# Variants of a minibinder against ubiquitin-conjugating enzyme E2 B

Target, ubiquitin-conjugating enzyme E2 B: MSTPARRRLMRDFKRLQEDPPVGVSGAPSENNIMQWNAVIFGPEGTPFEDGTFKLVIEFSEEYPNKPPTVRFLSKMFHPNVYADGSICLDILQNRWSPTYDVSSILTSIQSLLDEPNPNSPANSQAAQLYQENKREYEKRVSAIVEQSWNDS

Starting minibinder: EALRRALRAFREAFRAFFERLRVARRRLGSSPRSRERLRQALREILEEFQDALGREFEEFEEEYEEEER

Predicted structure:
């Protein structure tokens, strides 16, 4: 009936409701408790401010011993986000720990929006603009922020 | 079953949440004062969404425990 991964996901969801982080939220999808829909608001004071970004999170039955996969569904322009929306972030890969939960995953991704990692470029154009032309970088980010408001 | 009902309720909450975001953005515009009001509205919409999810989860837990008996 209920697996360890599924029981852990219910605890993760309970924590999201009882101690909600600022600007993030998520819940299991209608069709699959092992797949979640999530939303991240861009952090205040950053180029991503006021963006409402949709993500999907896919868990395996080895969760929390293995990290989930996380992908942006909203169009994104960020040095560490691939064109297909997948995310280059160490805690989702080699720095994963079973002590991380959905709340910490979402807040880490939100922080990544403001603090790109130059050592993990997934989008070379975004990475180059971030380092060499901040004005154009912020213009491109502003466009995807507006796009997130009308993304349906 | 309790799980199926809960998942539908979560989907409905997401749908309403995104609709409320779209409506708020259309109404409030982009002036400096309007942006501050928009931010406040978005925070309230998010908070209400999280509360709705929490209530549906609590109902699920109660219903699931009853079904287990």
């Amino acid at each position: 009936m209920s697996t360890p991964a599924r029981r852990r996901l219910m605890r993760d969801f309970k924590r999201l409701q009882e101690d909600p982080p600022v600007g993030v939220s998520g819940a299991p999808s209608e069709n699959n408790i092992m797949q979640w829909n999530a939303v991240i608001f861009g952090p205040e004071g950053t180029p991503f401010e006021d963006g409402t970004f949709k993500l999907v999170i896919e868990f395996s039955e080895e969760y929390p011993n293995k990290p989930p996969t996380v992908r942006f569904l909203s169009k994104m322009f960020h040095p560490n986000v691939y064109a297909d929306g997948s995310i280059c972030l160490d805690i989702l890969q080699n720095r994963w720990s079973p002590t991380y939960d959905v709340s910490s995953i979402l807040t880490s991704i939100q922080s990544l929006l403001d603090e790109p990692n130059p050592n993990s470029p997934a989008n070379s154009q975004a990475a180059q603009l971030y380092q060499e032309n901040k004005r154009e970088y912020e213009k491109r980010v502003s466009a995807i922020v507006e796009q997130s408001w009308n993304d349906s | 079953e309790a799980l199926r009902r809960a998942l539908r309720a979560f989907r409905e909450a997401f749908r309403a949440f995104f609709e409320r975001l779209r409506v708020a953005r259309r109404r409030l515009g982009s002036s400096p004062r309007s942006r501050e009001r928009l931010r406040q509205a978005l925070r309230e919409i998010l908070e209400e969404f999280q509360d709705a999810l929490g209530r549906e989860f609590e109902e699920f837990e109660e219903e699931y425990e009853e079904e287990e008996r």

All structures and binding outcomes here are computed predictions, not measurements.

## Variant 1

Q: In the starting binder, the first incumbent, Phe14 (helix 1) touches target Gly26, Ala27 and Asn37, and Phe57 (helix 2) touches target Met10, Phe13 and Lys14. Are Phe14→Leu and Phe57→Tyr together predicted to be deleterious to binding?

A: Yes, deleterious in the model, so the incumbent stays. The variant cannot be placed reliably on the target, and neither mutation can be singled out.

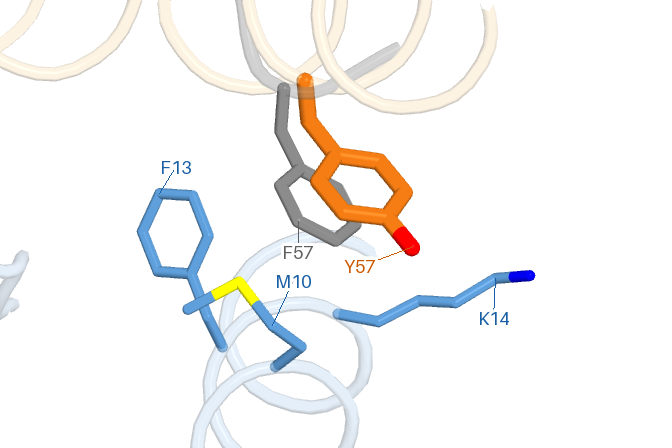
Phe57→Tyr laid onto the earlier pose near target Met10, Phe13 and Lys14, with the old side chain gray, the new orange and target residues blue. Here and below, any dashes link polar atoms that lie close in one sampled model; some don't hold up in repeat predictions, and the text doesn't count them.

## Variant 2

Q: Binder Leu21, in helix 1, rests against target Thr52. How does Leu21→Ile stack up against the incumbent on predicted binding?

A: Far ahead, and it becomes the incumbent. Ile21 keeps Thr52 and adds target Trp149, while binder Phe14 gains target Ala38 and Val39. Branching nearer the backbone probably fits this nonpolar spot better and reseats the helix.

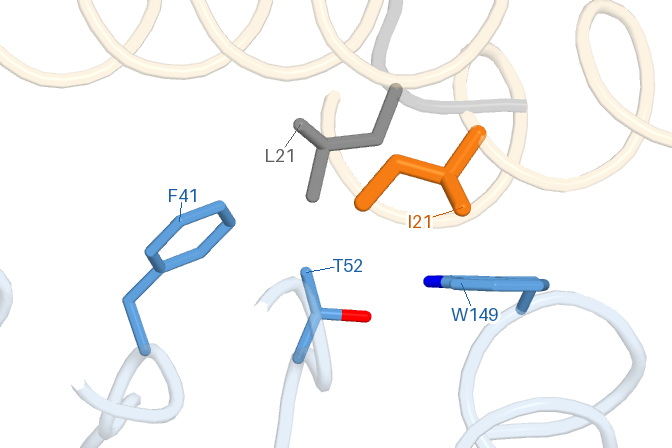
Leu21→Ile with target Phe41, Thr52 and Trp149.

## Variant 3

Q: Binder Phe57 now lies against target Phe13, Lys14 and Gln17. Might Phe57→Tyr alone be expected to bind more poorly?

A: No; binding should be similar, and the incumbent stays. Tyr57 keeps the same partners, so there seems to be room for a hydroxyl.

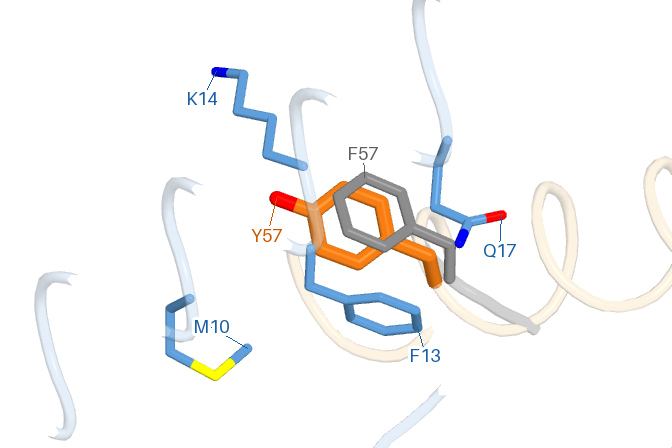
Phe57→Tyr with target Met10, Phe13, Lys14 and Gln17.

## Variant 4

Q: In binder helix 2, Arg35 forms a salt bridge with target Asp50, hydrogen-bonds to the Glu49 backbone and touches Trp149. Binder Phe60 covers target Met10 and Phe13. With Arg35→Lys and Phe60→Ala, is modelled binding tightened or loosened?

A: Greatly loosened, by the look of it. Neither replacement keeps a steady contact. Lysine lacks arginine's broad hydrogen-bonding head and alanine lacks the ring, so either could be responsible.

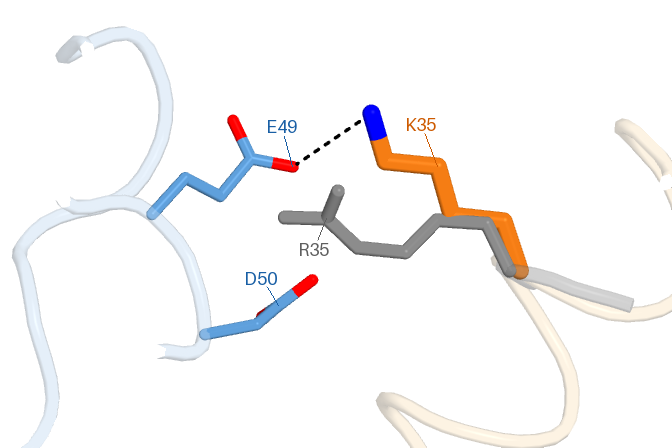
Arg35→Lys with target Glu49 and Asp50, the old binder laid onto the new pose.

## Variant 5

Q: In binder helix 1, Leu7 touches target Pro28 and Glu30, and Phe14 spans target Gly26, Ala27, Asn37, Ala38 and Val39. Do Leu7→Ala and Phe14→Tyr strengthen the binder's predicted hold?

A: No, predicted binding gets much weaker. Ala7 loses target Pro28. Tyr14 hydrogen-bonds to the backbone of target Ala27 and Asn37 but leaves Ala38 and Val39. Lost nonpolar contact at either position may contribute.

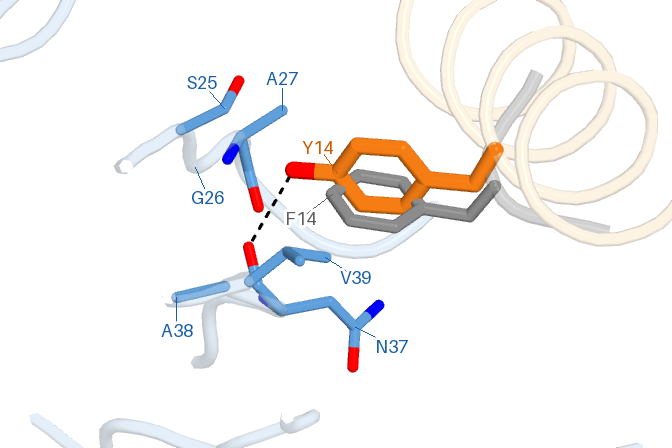
Phe14→Tyr with target Ser25 to Ala27 and Asn37 to Val39.

## Variant 6

Q: Binder Phe14 lies across the target strands carrying Ala27 and Val39. If Phe14→Tyr alone were made, would predicted binding suffer?

A: Yes, it would suffer. Tyr14 hydrogen-bonds to target Ser25 and the Gly26 backbone but loses Ala27 and Ala38. Accommodating the hydroxyl apparently shifts the ring. The drop is smaller than in variant 5, suggesting that Leu7→Ala adds its own cost there.

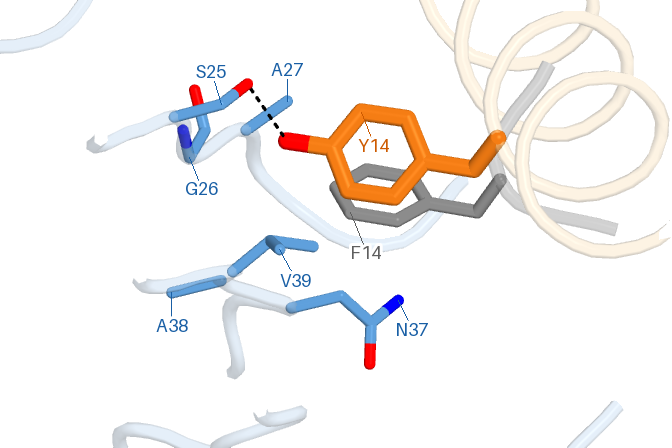
Phe14→Tyr with target Ser25 to Ala27 and Asn37 to Val39.

## Variant 7

Q: Binder Glu61, in helix 2, forms a salt bridge with target Lys14. Is Glu61→Lys predicted to be deleterious to binding?

A: No, it is neutral in the model and is not kept. Lys61 pairs with target Glu18 instead, perhaps trading one modest attraction for another.

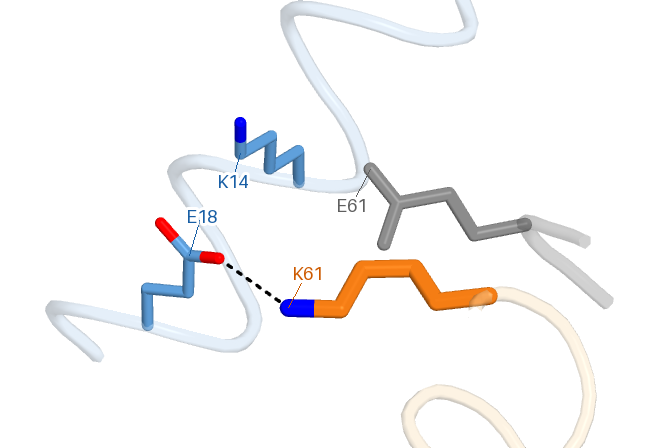
Glu61→Lys with target Lys14 and Glu18.

## Variant 8

Q: The incumbent retains Glu61, paired with target Lys14. How does the uncharged Glu61→Gln compare on predicted binding?

A: Roughly level, so Glu61 stays. Gln61 only grazes target Lys14, which suggests that the salt bridge contributes little.

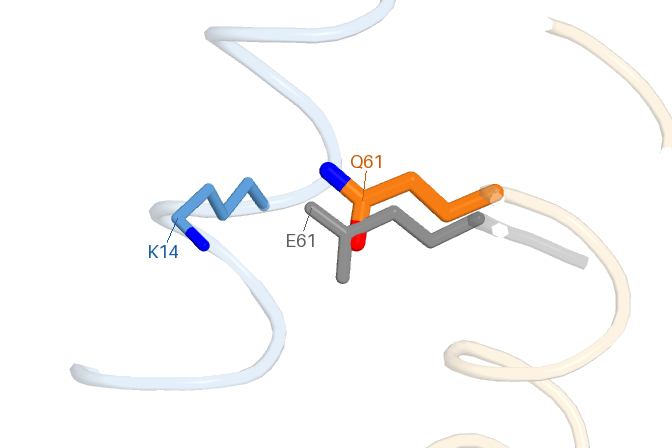
Glu61→Gln with target Lys14.

## Variant 9

Q: Binder Phe14 covers target Gly26, Ala27 and Asn37 to Val39. Might Phe14→Val be expected to bind more poorly?

A: Yes, much poorer binding is expected, and no dependable placement emerges. Valine is probably too short to cover this patch, and it is also less suited to helices.

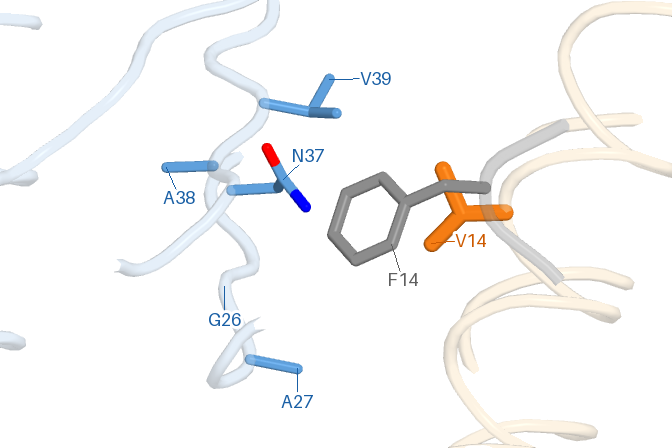
Phe14→Val with target Gly26, Ala27 and Asn37 to Val39.

## Variant 10

Q: Binder Arg22, in helix 1, touches target Asn150. With Arg22→Ile, is modelled binding tightened or loosened?

A: Seemingly neither, and the incumbent stays. Ile22 touches target Asn150 and Ser152. This spot beside the target's C-terminus appears not to need a charge.

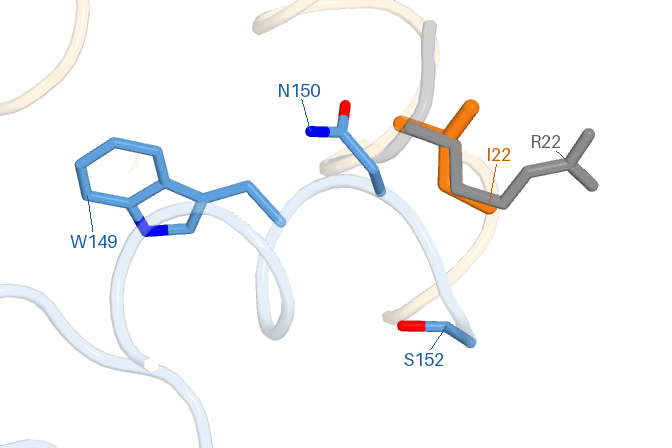
Arg22→Ile with target Trp149, Asn150 and Ser152.

## Variant 11

Q: In binder helix 1, Phe14 covers the patch around target Ala27, while Arg25 leans on target Trp149 and forms a salt bridge with Glu146. Do Phe14→His and Arg25→Lys strengthen the predicted hold?

A: No, predicted binding gets much weaker. His14 makes only a hydrogen bond to target Ser25, and Lys25 keeps Trp149 but loses Glu146. A smaller, polar ring plausibly suits the patch poorly, though the two effects cannot be separated.

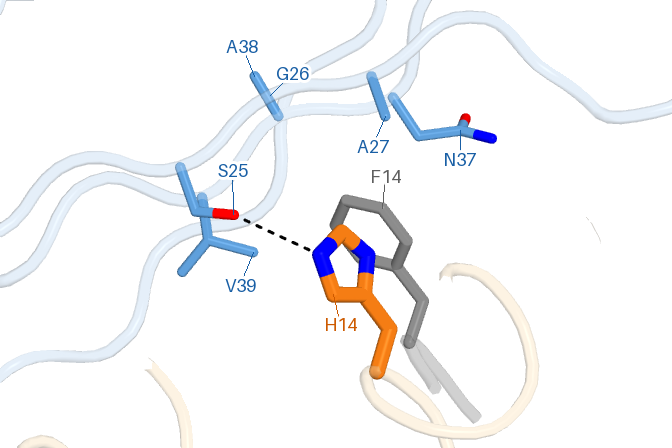
Phe14→His with target Ser25 to Ala27 and Asn37 to Val39.

## Variant 12

Q: Binder Arg11, in helix 1, forms a salt bridge with target Glu30. If Arg11→Leu were made, would predicted binding suffer?

A: No, it would hold steady, and Arg11 stays. Leu11 still touches target Glu30, so the charge pairing seems dispensable, perhaps because water screens it at this loop.

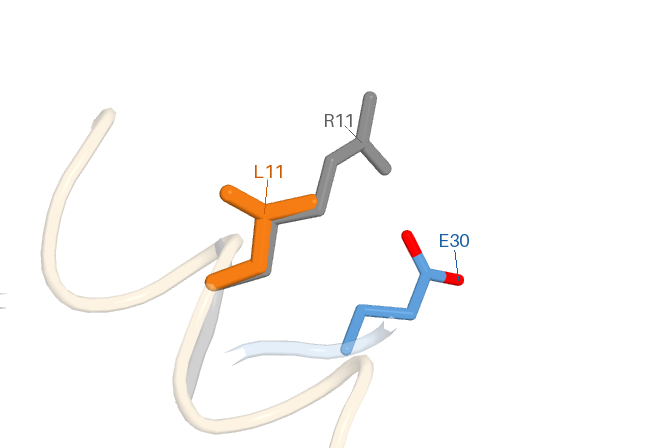
Arg11→Leu with target Glu30.

## Variant 13

Q: Binder Phe14 spans the strands around target Ala27 and Asn37, and binder Phe57 meets target Phe13, Lys14 and Gln17. With Ile21 now in the binder, are Phe14→Leu and Phe57→Tyr predicted to be deleterious?

A: Yes, strongly deleterious in the model. Tyr57 keeps its partners, but Leu14 retains only target Asn37. Since Phe57→Tyr alone is neutral, the likely cause is leucine's failure to replace a broad, flat ring.

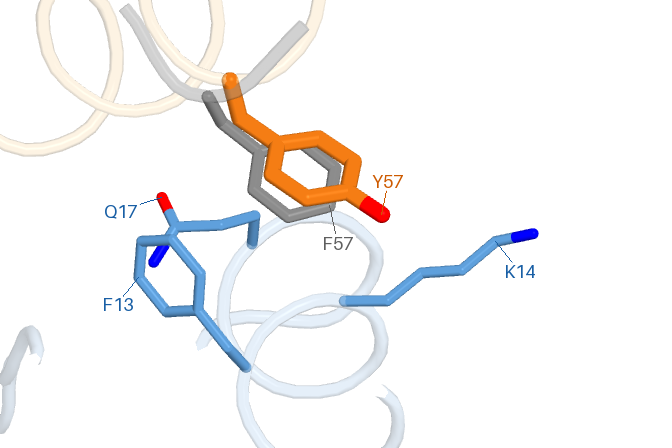
Phe57→Tyr with target Phe13, Lys14 and Gln17.

## Variant 14

Q: Binder Leu38, in helix 2, rests on target Trp149. How does Leu38→Val stack up against the incumbent on predicted binding?

A: Far behind. Val38 makes no lasting target contact, and binder Arg35 also loses Trp149. The shorter side chain probably cannot reach the indole ring.

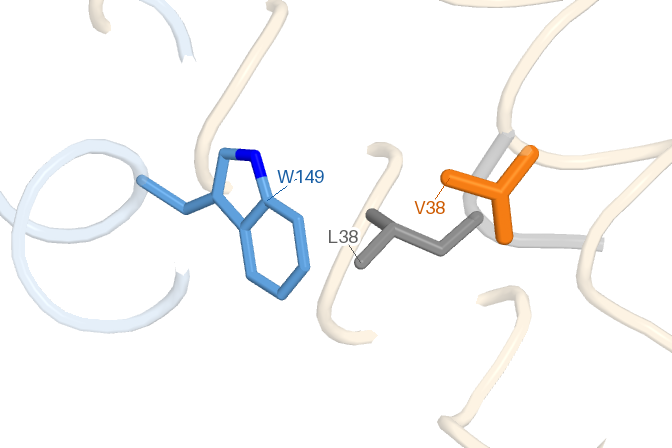
Leu38→Val with target Trp149.

## Variant 15

Q: Binder Phe18 (helix 1) touches target Val39, Lys54 and Ser152, and binder Leu42 (helix 2) touches target Phe41 and Trp149. Might a variant with Phe18→Tyr and Leu42→Arg be expected to bind more poorly?

A: Yes, far poorer binding is expected. Tyr18 keeps only target Lys54. Arg42 keeps its partners and adds a hydrogen bond to the target's Asp50 backbone, but binder Ile21 loses target Thr52 and Trp149. Either new polar group may disturb this nonpolar cluster.

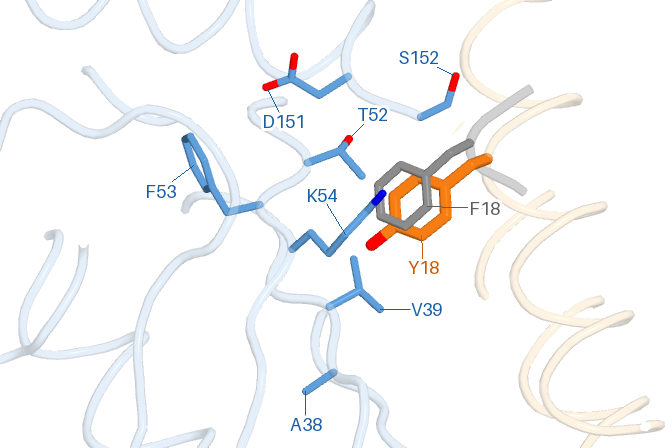
Phe18→Tyr with target Ala38, Val39, Thr52 to Lys54, Asp151 and Ser152.

## Variant 16

Q: Binder Gln50, in helix 2, only brushes target Val24 and Ser25. With Gln50→Arg, is modelled binding tightened or loosened?

A: Seemingly neither, so Gln50 stays. Arg50 reaches target Pro20 and hydrogen-bonds to the backbone of Pro21 and Val24. Binder Phe14 and Phe18 lose target Val39, however, which may offset the gain.

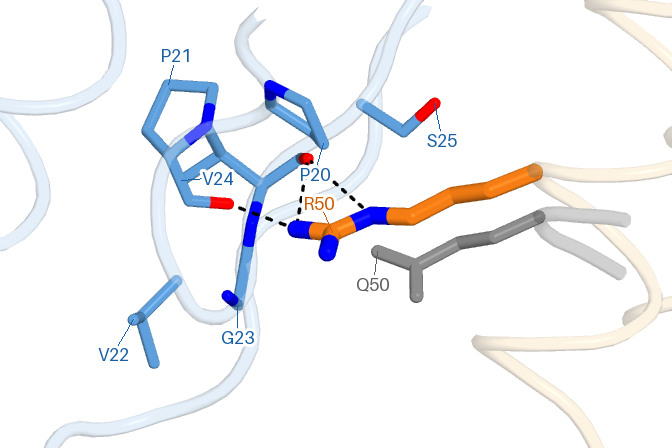
Gln50→Arg with target Pro20 to Ser25.

## Variant 17

Q: In binder helix 2, Leu38 touches target Trp149, and Phe60 touches target Met10 and Phe13. Do Leu38→Phe and Phe60→Tyr strengthen the predicted hold?

A: Yes, they strengthen predicted binding, and this variant becomes the incumbent. Both replacements keep their partners. Binder Leu28 gains target Trp149, while binder Leu42 trades it for Thr52. A larger side chain against the tryptophan would fit with the valine result, but neither mutation is tested alone, so the credit is uncertain.

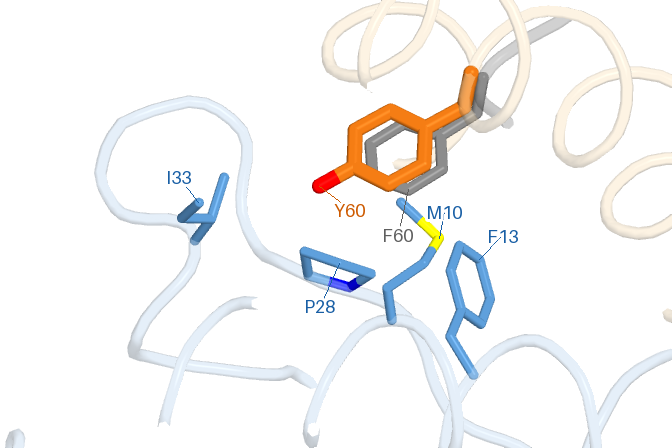
Phe60→Tyr with target Met10, Phe13, Pro28 and Ile33.

## Variant 18

Q: In the new incumbent, Phe14 still covers target Gly26, Ala27 and Asn37 to Val39. If Phe14→Tyr were made here, would predicted binding suffer?

A: Yes, it would suffer, and the incumbent stays. Tyr14 gains target Lys54 and a hydrogen bond to the Ala38 backbone but leaves Gly26 and Ala27. Again, a hydrogen bond apparently fails to repay the displaced ring.

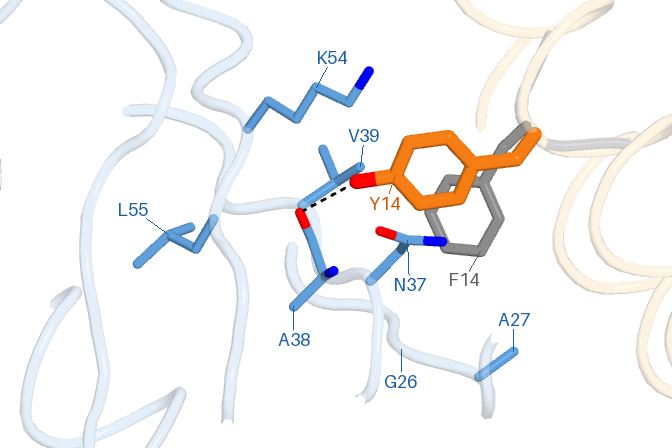
Phe14→Tyr with target Gly26, Ala27, Asn37 to Val39, Lys54 and Leu55.

## What this target wants from a binder

The best design is variant 17, which carries Leu21→Ile, Leu38→Phe and Phe60→Tyr. Its complex is modelled with confidence, and it is predicted to bind far better than the start.

Final minibinder: EALRRALRAFREAFRAFFERIRVARRRLGSSPRSRERFRQALREILEEFQDALGREFEEYEEEYEEEER

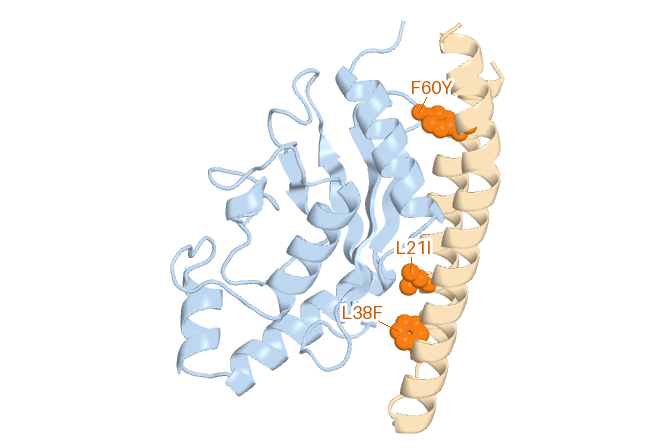
The final complex, with the target pale blue, the binder pale orange and side chains that differ from the start as orange spheres.

The predictions favor phenylalanine at binder position 14, across target Gly26, Ala27 and Asn37 to Val39. Every variant with a smaller or more polar residue there falls behind. They also favor nonpolar contact around target Trp149, with isoleucine at binder position 21 and leucine or phenylalanine, rather than valine, at 38.

Along the target helix bearing Met10 and Phe13, the favored design has aromatic rings at binder positions 57 and 60, and either phenylalanine or tyrosine serves at 57. Evidence from paired mutations, which is less certain, supports keeping binder Leu7, Phe18, Arg25, Leu42 and Arg35, the last paired with target Asp50.

Binder positions 11, 22, 50 and 61 tolerate the changes tried, without predicted gain. Overall, the predictions favor well-fitted nonpolar side chains and disfavor shortening them or trading their coverage for an extra hydrogen bond.